# Designing a nanobody against an antibiotic biosynthesis monooxygenase

The target, from a Chloroflexota bacterium: MTLEGRIRSVLLLQPRDGDYDALVALFKQHDILGLAMREAGCLNAELQVPVNRTGPIVVTAVWTSAAGYAAWRSHPVRERLSTDIERLTERAPESIAGGVYTIAAAVG

The starting nanobody: QVQLQESGGGLVQAGGSLRLSCAASGSIHSIFLFGWYRQAPGKLRELVAAIFNSGIPAYADSVKGRFTISRDNAKNTVYLQMNSLKAEDTAVYYCNADRGLWSWGGNYWGQGTQVTVSS

A model of the two together, with the target as the first chain:
Amino acid sequence: MTLEGRIRSVLLLQPRDGDYDALVALFKQHDILGLAMREAGCLNAELQVPVNRTGPIVVTAVWTSAAGYAAWRSHPVRERLSTDIERLTERAPESIAGGVYTIAAAVG
Amino acid sequence: QVQLQESGGGLVQAGGSLRLSCAASGSIHSIFLFGWYRQAPGKLRELVAAIFNSGIPAYADSVKGRFTISRDNAKNTVYLQMNSLKAEDTAVYYCNADRGLWSWGGNYWGQGTQVTVSS
Repeated sequence: MTLEGRIRSVLLLQPRDGDYDALVALFKQHDILGLAMREAGCLNAELQVPVNRTGPIVVTAVWTSAAGYAAWRSHPVRERLSTDIERLTERAPESIAGGVYTIAAAVG
Repeated sequence: QVQLQESGGGLVQAGGSLRLSCAASGSIHSIFLFGWYRQAPGKLRELVAAIFNSGIPAYADSVKGRFTISRDNAKNTVYLQMNSLKAEDTAVYYCNADRGLWSWGGNYWGQGTQVTVSS
């Protein structure tokens, strides 16, 4: 099954005080990636820790449609966890890193 | 920080049209994603349509071809043109604004506007 033509999202979360493990644990505790797959048309999702533990955690996902991704952006779990996420991350300025992409080529 | 003012709801006969508007104000630089959601009695709130700051729209299958979402970035306003309305479109319609990716909790909701489609 090819992912070409699908939508990929990329979210960058800078862990506060370098505490990567706390942010990973939050995602696992609430099964955040699993919710996206079950409730928003997410085909796959990963939370990635930089190998050298410098810089942001990357959350990436592939979606069946832009509508699925849009619905995920407003999913209630995101509001419920907003205080915990804010406590565990450093806030970026209004210039947001990450994005939404069309997958132009894929193998595997 | 962001206030949303919805307008345009009301009572309309099946087959008719309505245009919803939602203006964003407050601490805004740009809105990454506007959305319209609806909630009928006894049902969960569901996405109707969304539009990215690029102008690319997304629609729920149930409204494709009948509803059109658009936005005016200069006015920070989103619109929903609803044509060929059906009784099942009856719901409270909510505007949503999402400021950006770092804003895990940056979603803002309007108070809702009632749309009632009579047969």

The site combines a helical surface, running from target Ala66 to Ile85, with a strand around Leu11 and a loop near Gly99. The binder's CDR1, CDR2 and framework lie against target residues 66 to 74. In CDR3, Asp98 forms a salt bridge with target Arg73, and Trp104 sits among target Leu11, Phe27, Ile32, Arg78, Ser82 and Ile85.

All structures and binding effects here are computed predictions, not measurements. Numbering is sequential along each chain, rather than following an antibody scheme. Each trial mutates the current lead, the best binder so far.

## The helix around target Arg73

Trial 1 is L33Y+S103R. Binder Leu33 rests on target Ala70 and Arg73, which Ser103 only grazes. Predicted affinity decreases sharply, and the starting design remains the current lead. The complex cannot be modelled reliably, so the cause is uncertain, though added bulk and positive charge may sit badly beside an arginine.

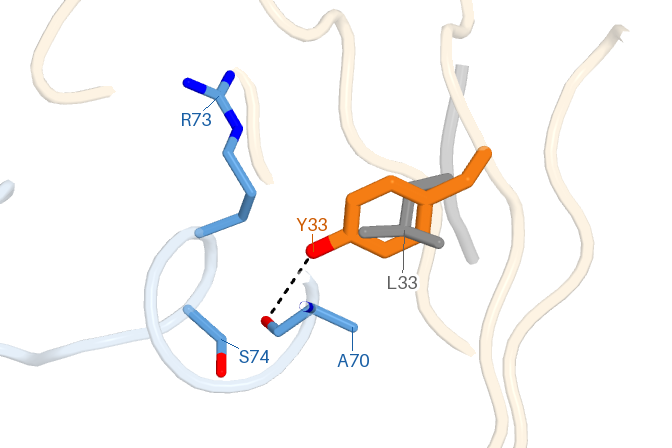
L33Y near target Ala70, Arg73 and Ser74, with the old side chain gray, the new one orange and the target blue. Each close-up shows one of several predicted models, with close polar atoms joined by dashes; the description keeps to bonds found in a majority of the models.

Trial 2, Y59L+G100Q, changes a tyrosine that brushes target Ala67 and a glycine whose backbone hydrogen-bonds to target Arg73. The pair is predicted to be beneficial and becomes the current lead. Both new residues keep the old contacts, while binder Trp102 reaches target Ala97 and the Gly106 backbone bonds to target Glu79. The gain may come indirectly, through the way CDR3 settles.

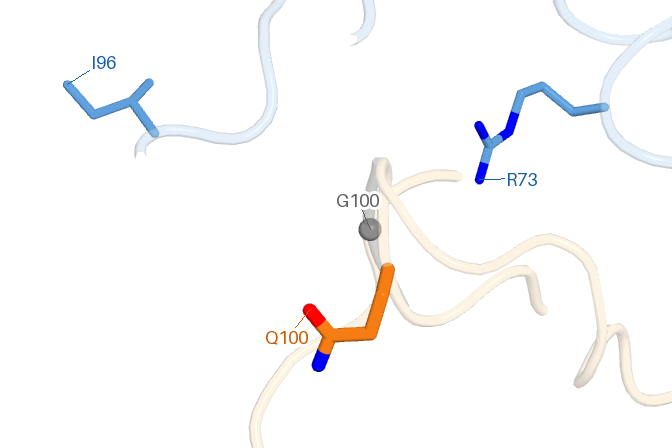
G100Q with target Arg73 and Ile96.

In trial 3, P57L+L101A, binder Pro57 skims target Ala66, while Leu101 covers target Ala97, Gly98 and Gly99 and bonds to Arg73 through its backbone. Computed binding goes down. Ala101 keeps that bond but covers only Gly99, and Leu57 adds nothing. The shorter side chain at 101 probably leaves the target loop less well covered.

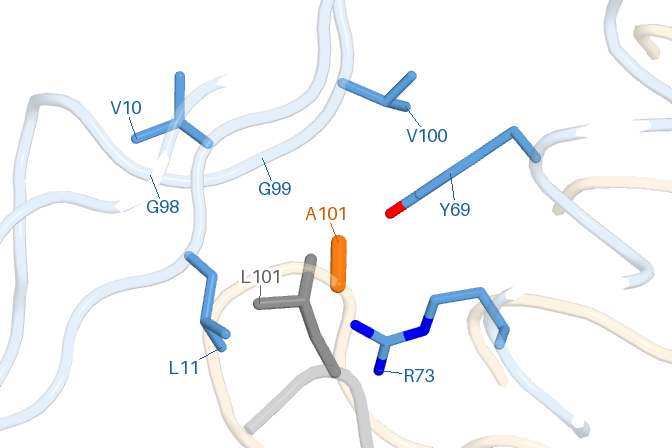
L101A with target Leu11, Arg73, Gly98 and Gly99.

Trial 4 is D98E+N107Y. Binder Asp98 holds the salt bridge, and Asn107 bonds to the target Arg73 backbone and touches Ser74. The variant ranks far lower. Glu98 keeps the bridge and bonds to target Tyr69, while Tyr107 bonds to the target Glu79 backbone instead. The pose shifts, and the binder backbone at 100 and 101 loses Arg73, which may outweigh the new bonds.

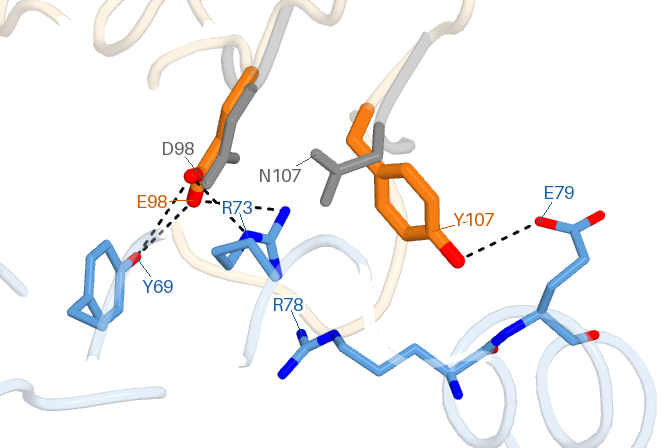
D98E+N107Y with target Tyr69, Arg73, Arg78 and Glu79, the old binder overlaid on the new pose.

## CDR1 and CDR3 around target Tyr69

Trial 5 combines F32P+L33K+L59F+L101Q. Binder Phe32 lies against target Tyr69 and Arg73, Leu33 against Ala70 and Arg73, Leu59 near Ala67, and Leu101 along the target loop. The set is predicted to be strongly deleterious. In a shifted pose, Pro32 loses Tyr69, Lys33 loses Ala70, and Gln101 touches target Leu11 and Ala97 without bonding to Arg73. Stripping hydrophobic cover from the helix is a plausible cause, though no single mutation can be blamed.

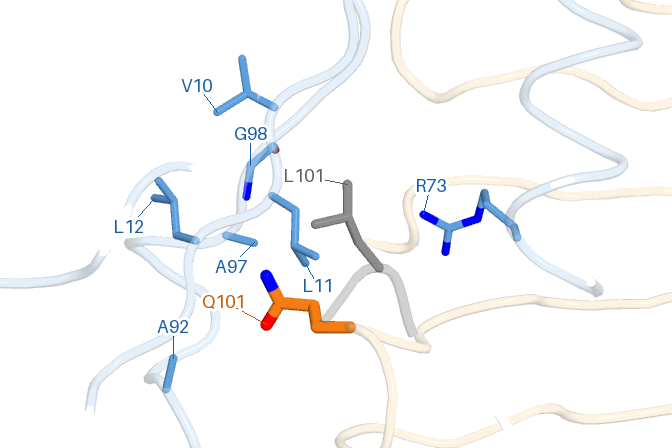
L101Q with target Leu11, Arg73, Ala97 and Gly98.

Trial 6, F32Y+D98T+L101W+G106S, alters the binder's ring on target Tyr69, its salt bridge, its leucine on the target loop and the glycine bonded to target Glu79. Computed binding drops steeply. Trp101 extends its contact to target Ile96, but Tyr32 loosens, Thr98 cannot form a salt bridge and Ser106 leaves the target. Extra loop coverage apparently cannot repay these losses.

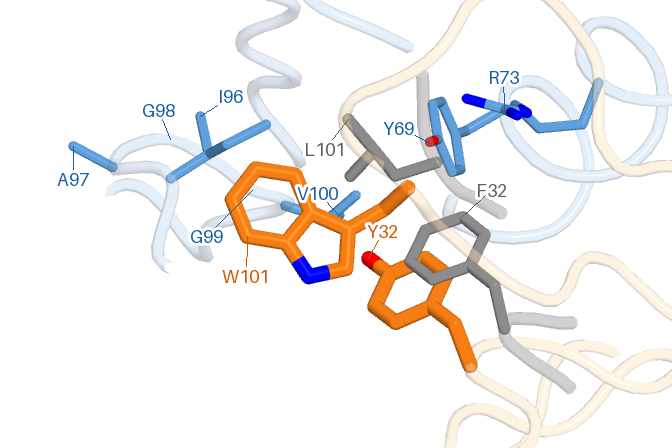
F32Y and L101W with target Tyr69, Arg73 and residues 96 to 100.

Trial 7, F32Y+F52Y, adds a hydroxyl to each of the binder phenylalanines touching target Tyr69. Predicted affinity decreases. Tyr52 bonds to the target Ala66 backbone and reaches target Val100, but Tyr32 loses steady contact and binder Leu101 slips off target Gly98 and Gly99. Tyrosine has now twice engaged poorly at 32, suggesting that its hydroxyl is hard to accommodate.

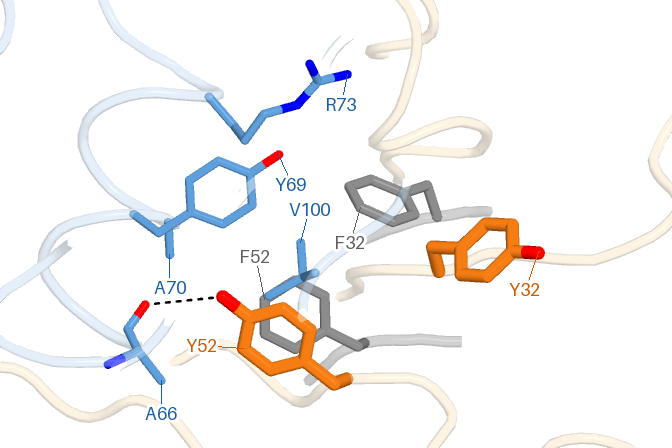
F32Y+F52Y with target Ala66, Tyr69, Arg73 and Val100.

Trial 8 is D98E+S103M. Both old residues engage target Arg73, Asp98 by its charge and Ser103 by its backbone. This design ranks lower. Those interactions survive, and Glu98 again bonds to target Tyr69, but the binder backbone at 100 and 101 lets go of Arg73 as in trial 4.

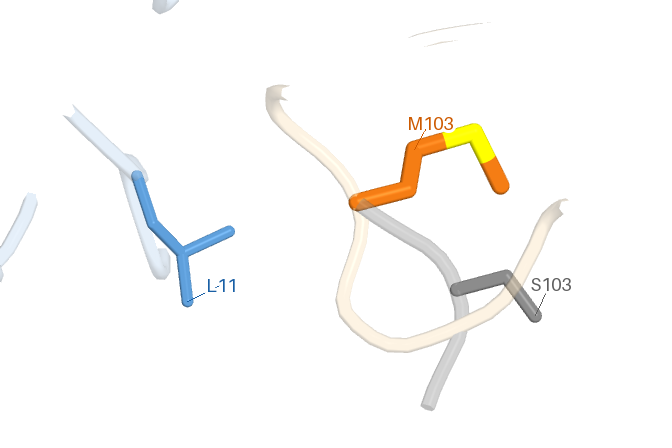
S103M beside target Leu11.

Trial 9, F32L+D98E, replaces the binder ring against target Tyr69 and Arg73 and lengthens the salt-bridging acid. A large fall in affinity is predicted. Leu32 merely brushes target Val100, and the same backbone bonds disappear, despite a new salt bridge from binder Arg45 to target Glu79. That loss accompanies every Glu98 variant, suggesting that one extra methylene disturbs the fit of CDR3 around Arg73.

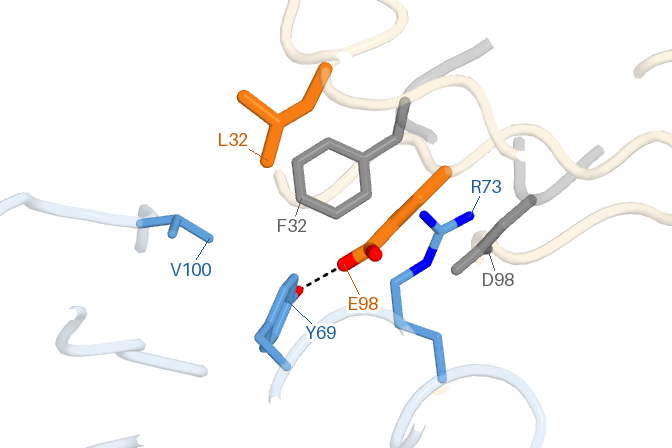
F32L+D98E with target Tyr69, Arg73 and Val100.

## The CDR3 tip and the CDR2 edge

Trial 10 is A58G+Q100G+L101K+W102H. Binder Ala58 sits on target Ala66 and Ala67, the backbones of Gln100 and Leu101 bond to target Arg73, and Leu101 and Trp102 touch the target loop. Computed binding goes up, making this the current lead, with glycine restored at 100. The pose shifts: His102 lies over target Gly98 and Gly99, binder Ala50 meets target Ala66, and Phe52 meets target Ile7. Yet Gly58 touches only lightly, and Gly100 and Lys101 have no stable partners, so the contacts do not readily explain the gain.

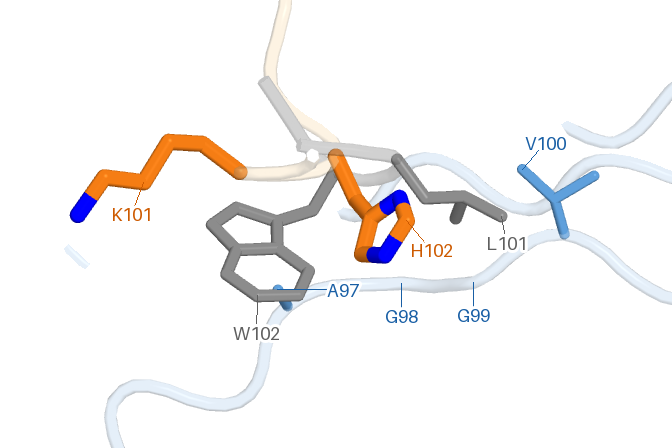
L101K and W102H with target residues 97 to 100, the old binder overlaid on the new pose.

Trial 11, N53D+H102Y, changes an asparagine with no steady target contact and the histidine on target Gly98 and Gly99. The pair is predicted to be deleterious. Asp53 remains unengaged, Tyr102 moves to target Ala97, and the binder Ser103 backbone loses its bond to target Arg78. The larger ring may fit the loop less well.

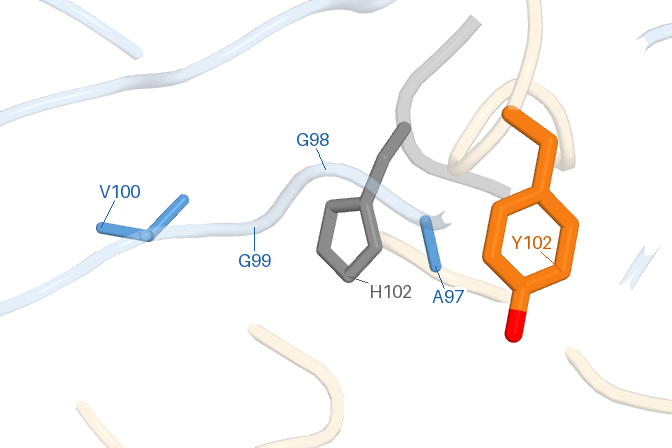
H102Y with target Ala97, Gly98, Gly99 and Val100.

Trial 12, I56L+H102Y, pairs the same histidine replacement with a change to binder Ile56, which skims target Ala66 and Thr102. The result ranks below the current lead. Leu56 still touches lightly, and Tyr102 retains target Gly98 and Gly99. Contacts offer little explanation, but suspicion falls on the shared mutation.

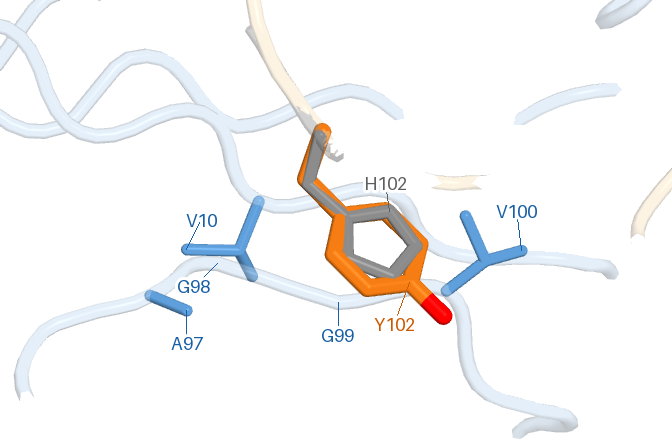
H102Y with target Val10 and residues 97 to 100.

Trial 13, N53D+I56L, combines the mutations at unengaged Asn53 and lightly touching Ile56. Predicted affinity increases, and this becomes the current lead. Leu56 settles onto target Ala66, while binder Phe32, Leu33 and the Gly100 backbone engage target Arg73. Asp53 still has no partner. Leucine's different branching may suit the helix, although neither mutation is tested alone. Together these three trials implicate H102Y as the liability.

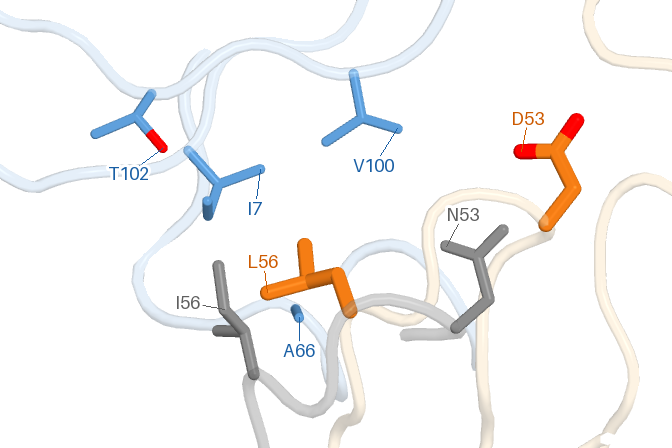
N53D+I56L with target Ile7, Ala66, Val100 and Thr102.

## Along the helix to the target loop

Trial 14 is G58S+L59T+D98P+S103K. Binder Gly58 and Leu59 lie lightly by target Ala67, Asp98 supplies the salt bridge, and the Ser103 backbone bonds to target Arg73 and Arg78. Computed binding falls heavily. Ser58 gains bonds to target Ser65 and the Ala67 backbone, but Thr59 disengages, Pro98 cannot form the bridge and Lys103 loses Arg78. Trading an acid for a base near these arginines is probably costly.

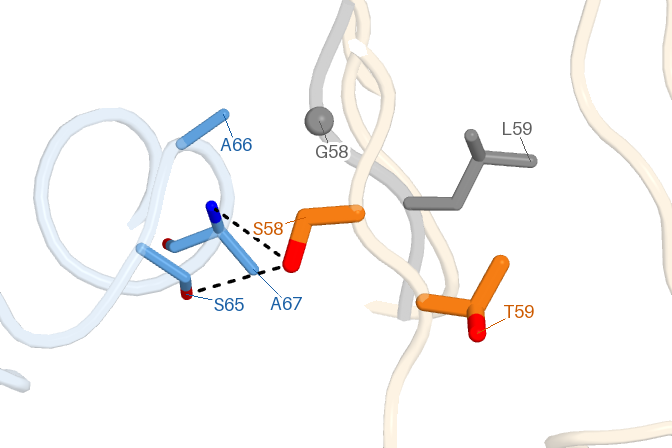
G58S and L59T with target Ser65, Ala66 and Ala67.

Trial 15, F32E+S103E, puts acids in place of the binder phenylalanine on target Arg73 and the serine bonded to Arg73 and Arg78. Predicted affinity decreases greatly. Glu103 keeps the backbone bonds, Glu32 only grazes target Tyr69, and neither forms a salt bridge. Binder Leu56 also leaves target Ala66. Nearby opposite charge seems a poor substitute for a well-placed ring.

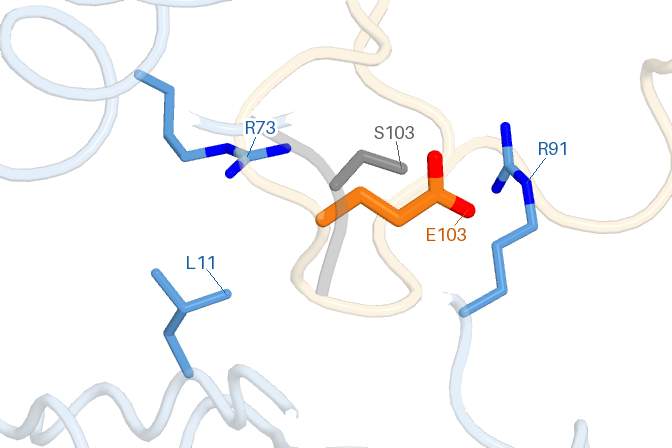
S103E with target Leu11, Arg73 and Arg91.

Trial 16 is S30G+L33V+P57L+L59Y. Binder Ser30 has no steady contact, Leu33 rests on target Ala70 and Arg73, and Pro57 and Leu59 skim target Ala66 and Ala67. The combination ranks lower. Val33 only brushes Ala70, and the other mutated positions touch much as before. Binder Lys101, which engages the target in the current lead, loses its bonds to target Arg73, Ser95 and Ile96. Valine may be too short to support this arrangement.

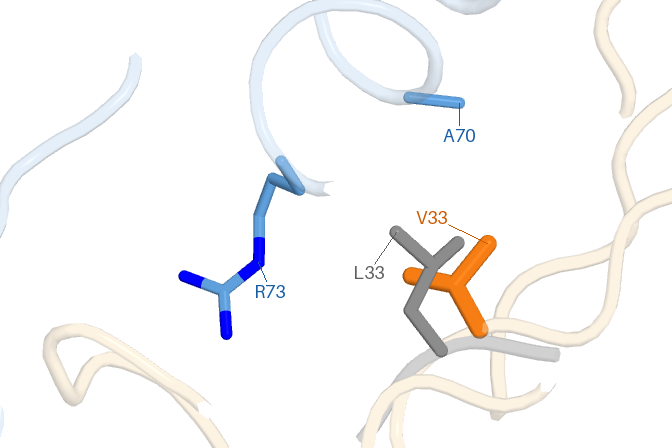
L33V with target Ala70 and Arg73.

Trial 17 is K101R+S103V. Binder Lys101 bonds to target Arg73 and to the backbone of Ser95, Ile96 and Ala97, while Ser103 bonds to target Arg73 and Arg78. These mutations are predicted to be deleterious. Arg101 keeps only a contact with target Gly98, Val103 loses Arg78, and binder His102 leaves target Leu11 and Leu12. Lysine's compact amino group may fit among the loop's carbonyls better than a broad guanidinium.

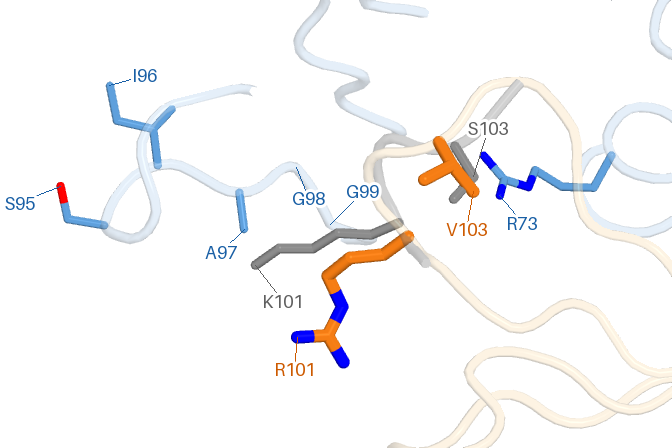
K101R+S103V with target Arg73 and residues 95 to 99.

## What the target wants

The best design comes from trial 13 and differs from the start by N53D+I56L+A58G+Y59L+L101K+W102H. It ranks far higher in predicted binding, and its interface is modelled with confidence.

Its sequence: QVQLQESGGGLVQAGGSLRLSCAASGSIHSIFLFGWYRQAPGKLRELVAAIFDSGLPGLADSVKGRFTISRDNAKNTVYLQMNSLKAEDTAVYYCNADRGKHSWGGNYWGQGTQVTVSS

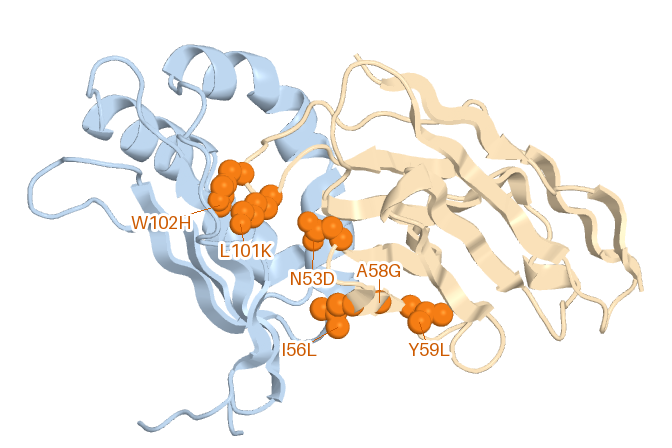
The final complex, with the target pale blue, the binder pale orange and side chains that differ from the start as orange spheres.

The predictions favor a binder built around target Arg73, with a short acid at binder position 98, Phe32 and Leu33 alongside, and hydrogen bonds from the CDR3 backbone. Binder Leu47, Phe52 and Leu56 give hydrophobic cover to the same helix, while Tyr37 and Asn107 add hydrogen bonds. Trp104, never mutated, occupies the largely hydrophobic pocket between the target's helices and Leu11.

At the CDR3 tip, the models favor Lys101 for the target loop's backbone, His102 for reaching target Leu11 and Leu12, and a small serine at 103. They argue against lengthening or neutralizing Asp98, replacing Phe32 or Leu33, enlarging Ser103, and using tyrosine at 102. Since mutations always come in combination, these preferences are inferences, but new hydrogen bonds elsewhere repeatedly fail to compensate for a disturbed fit around target Arg73.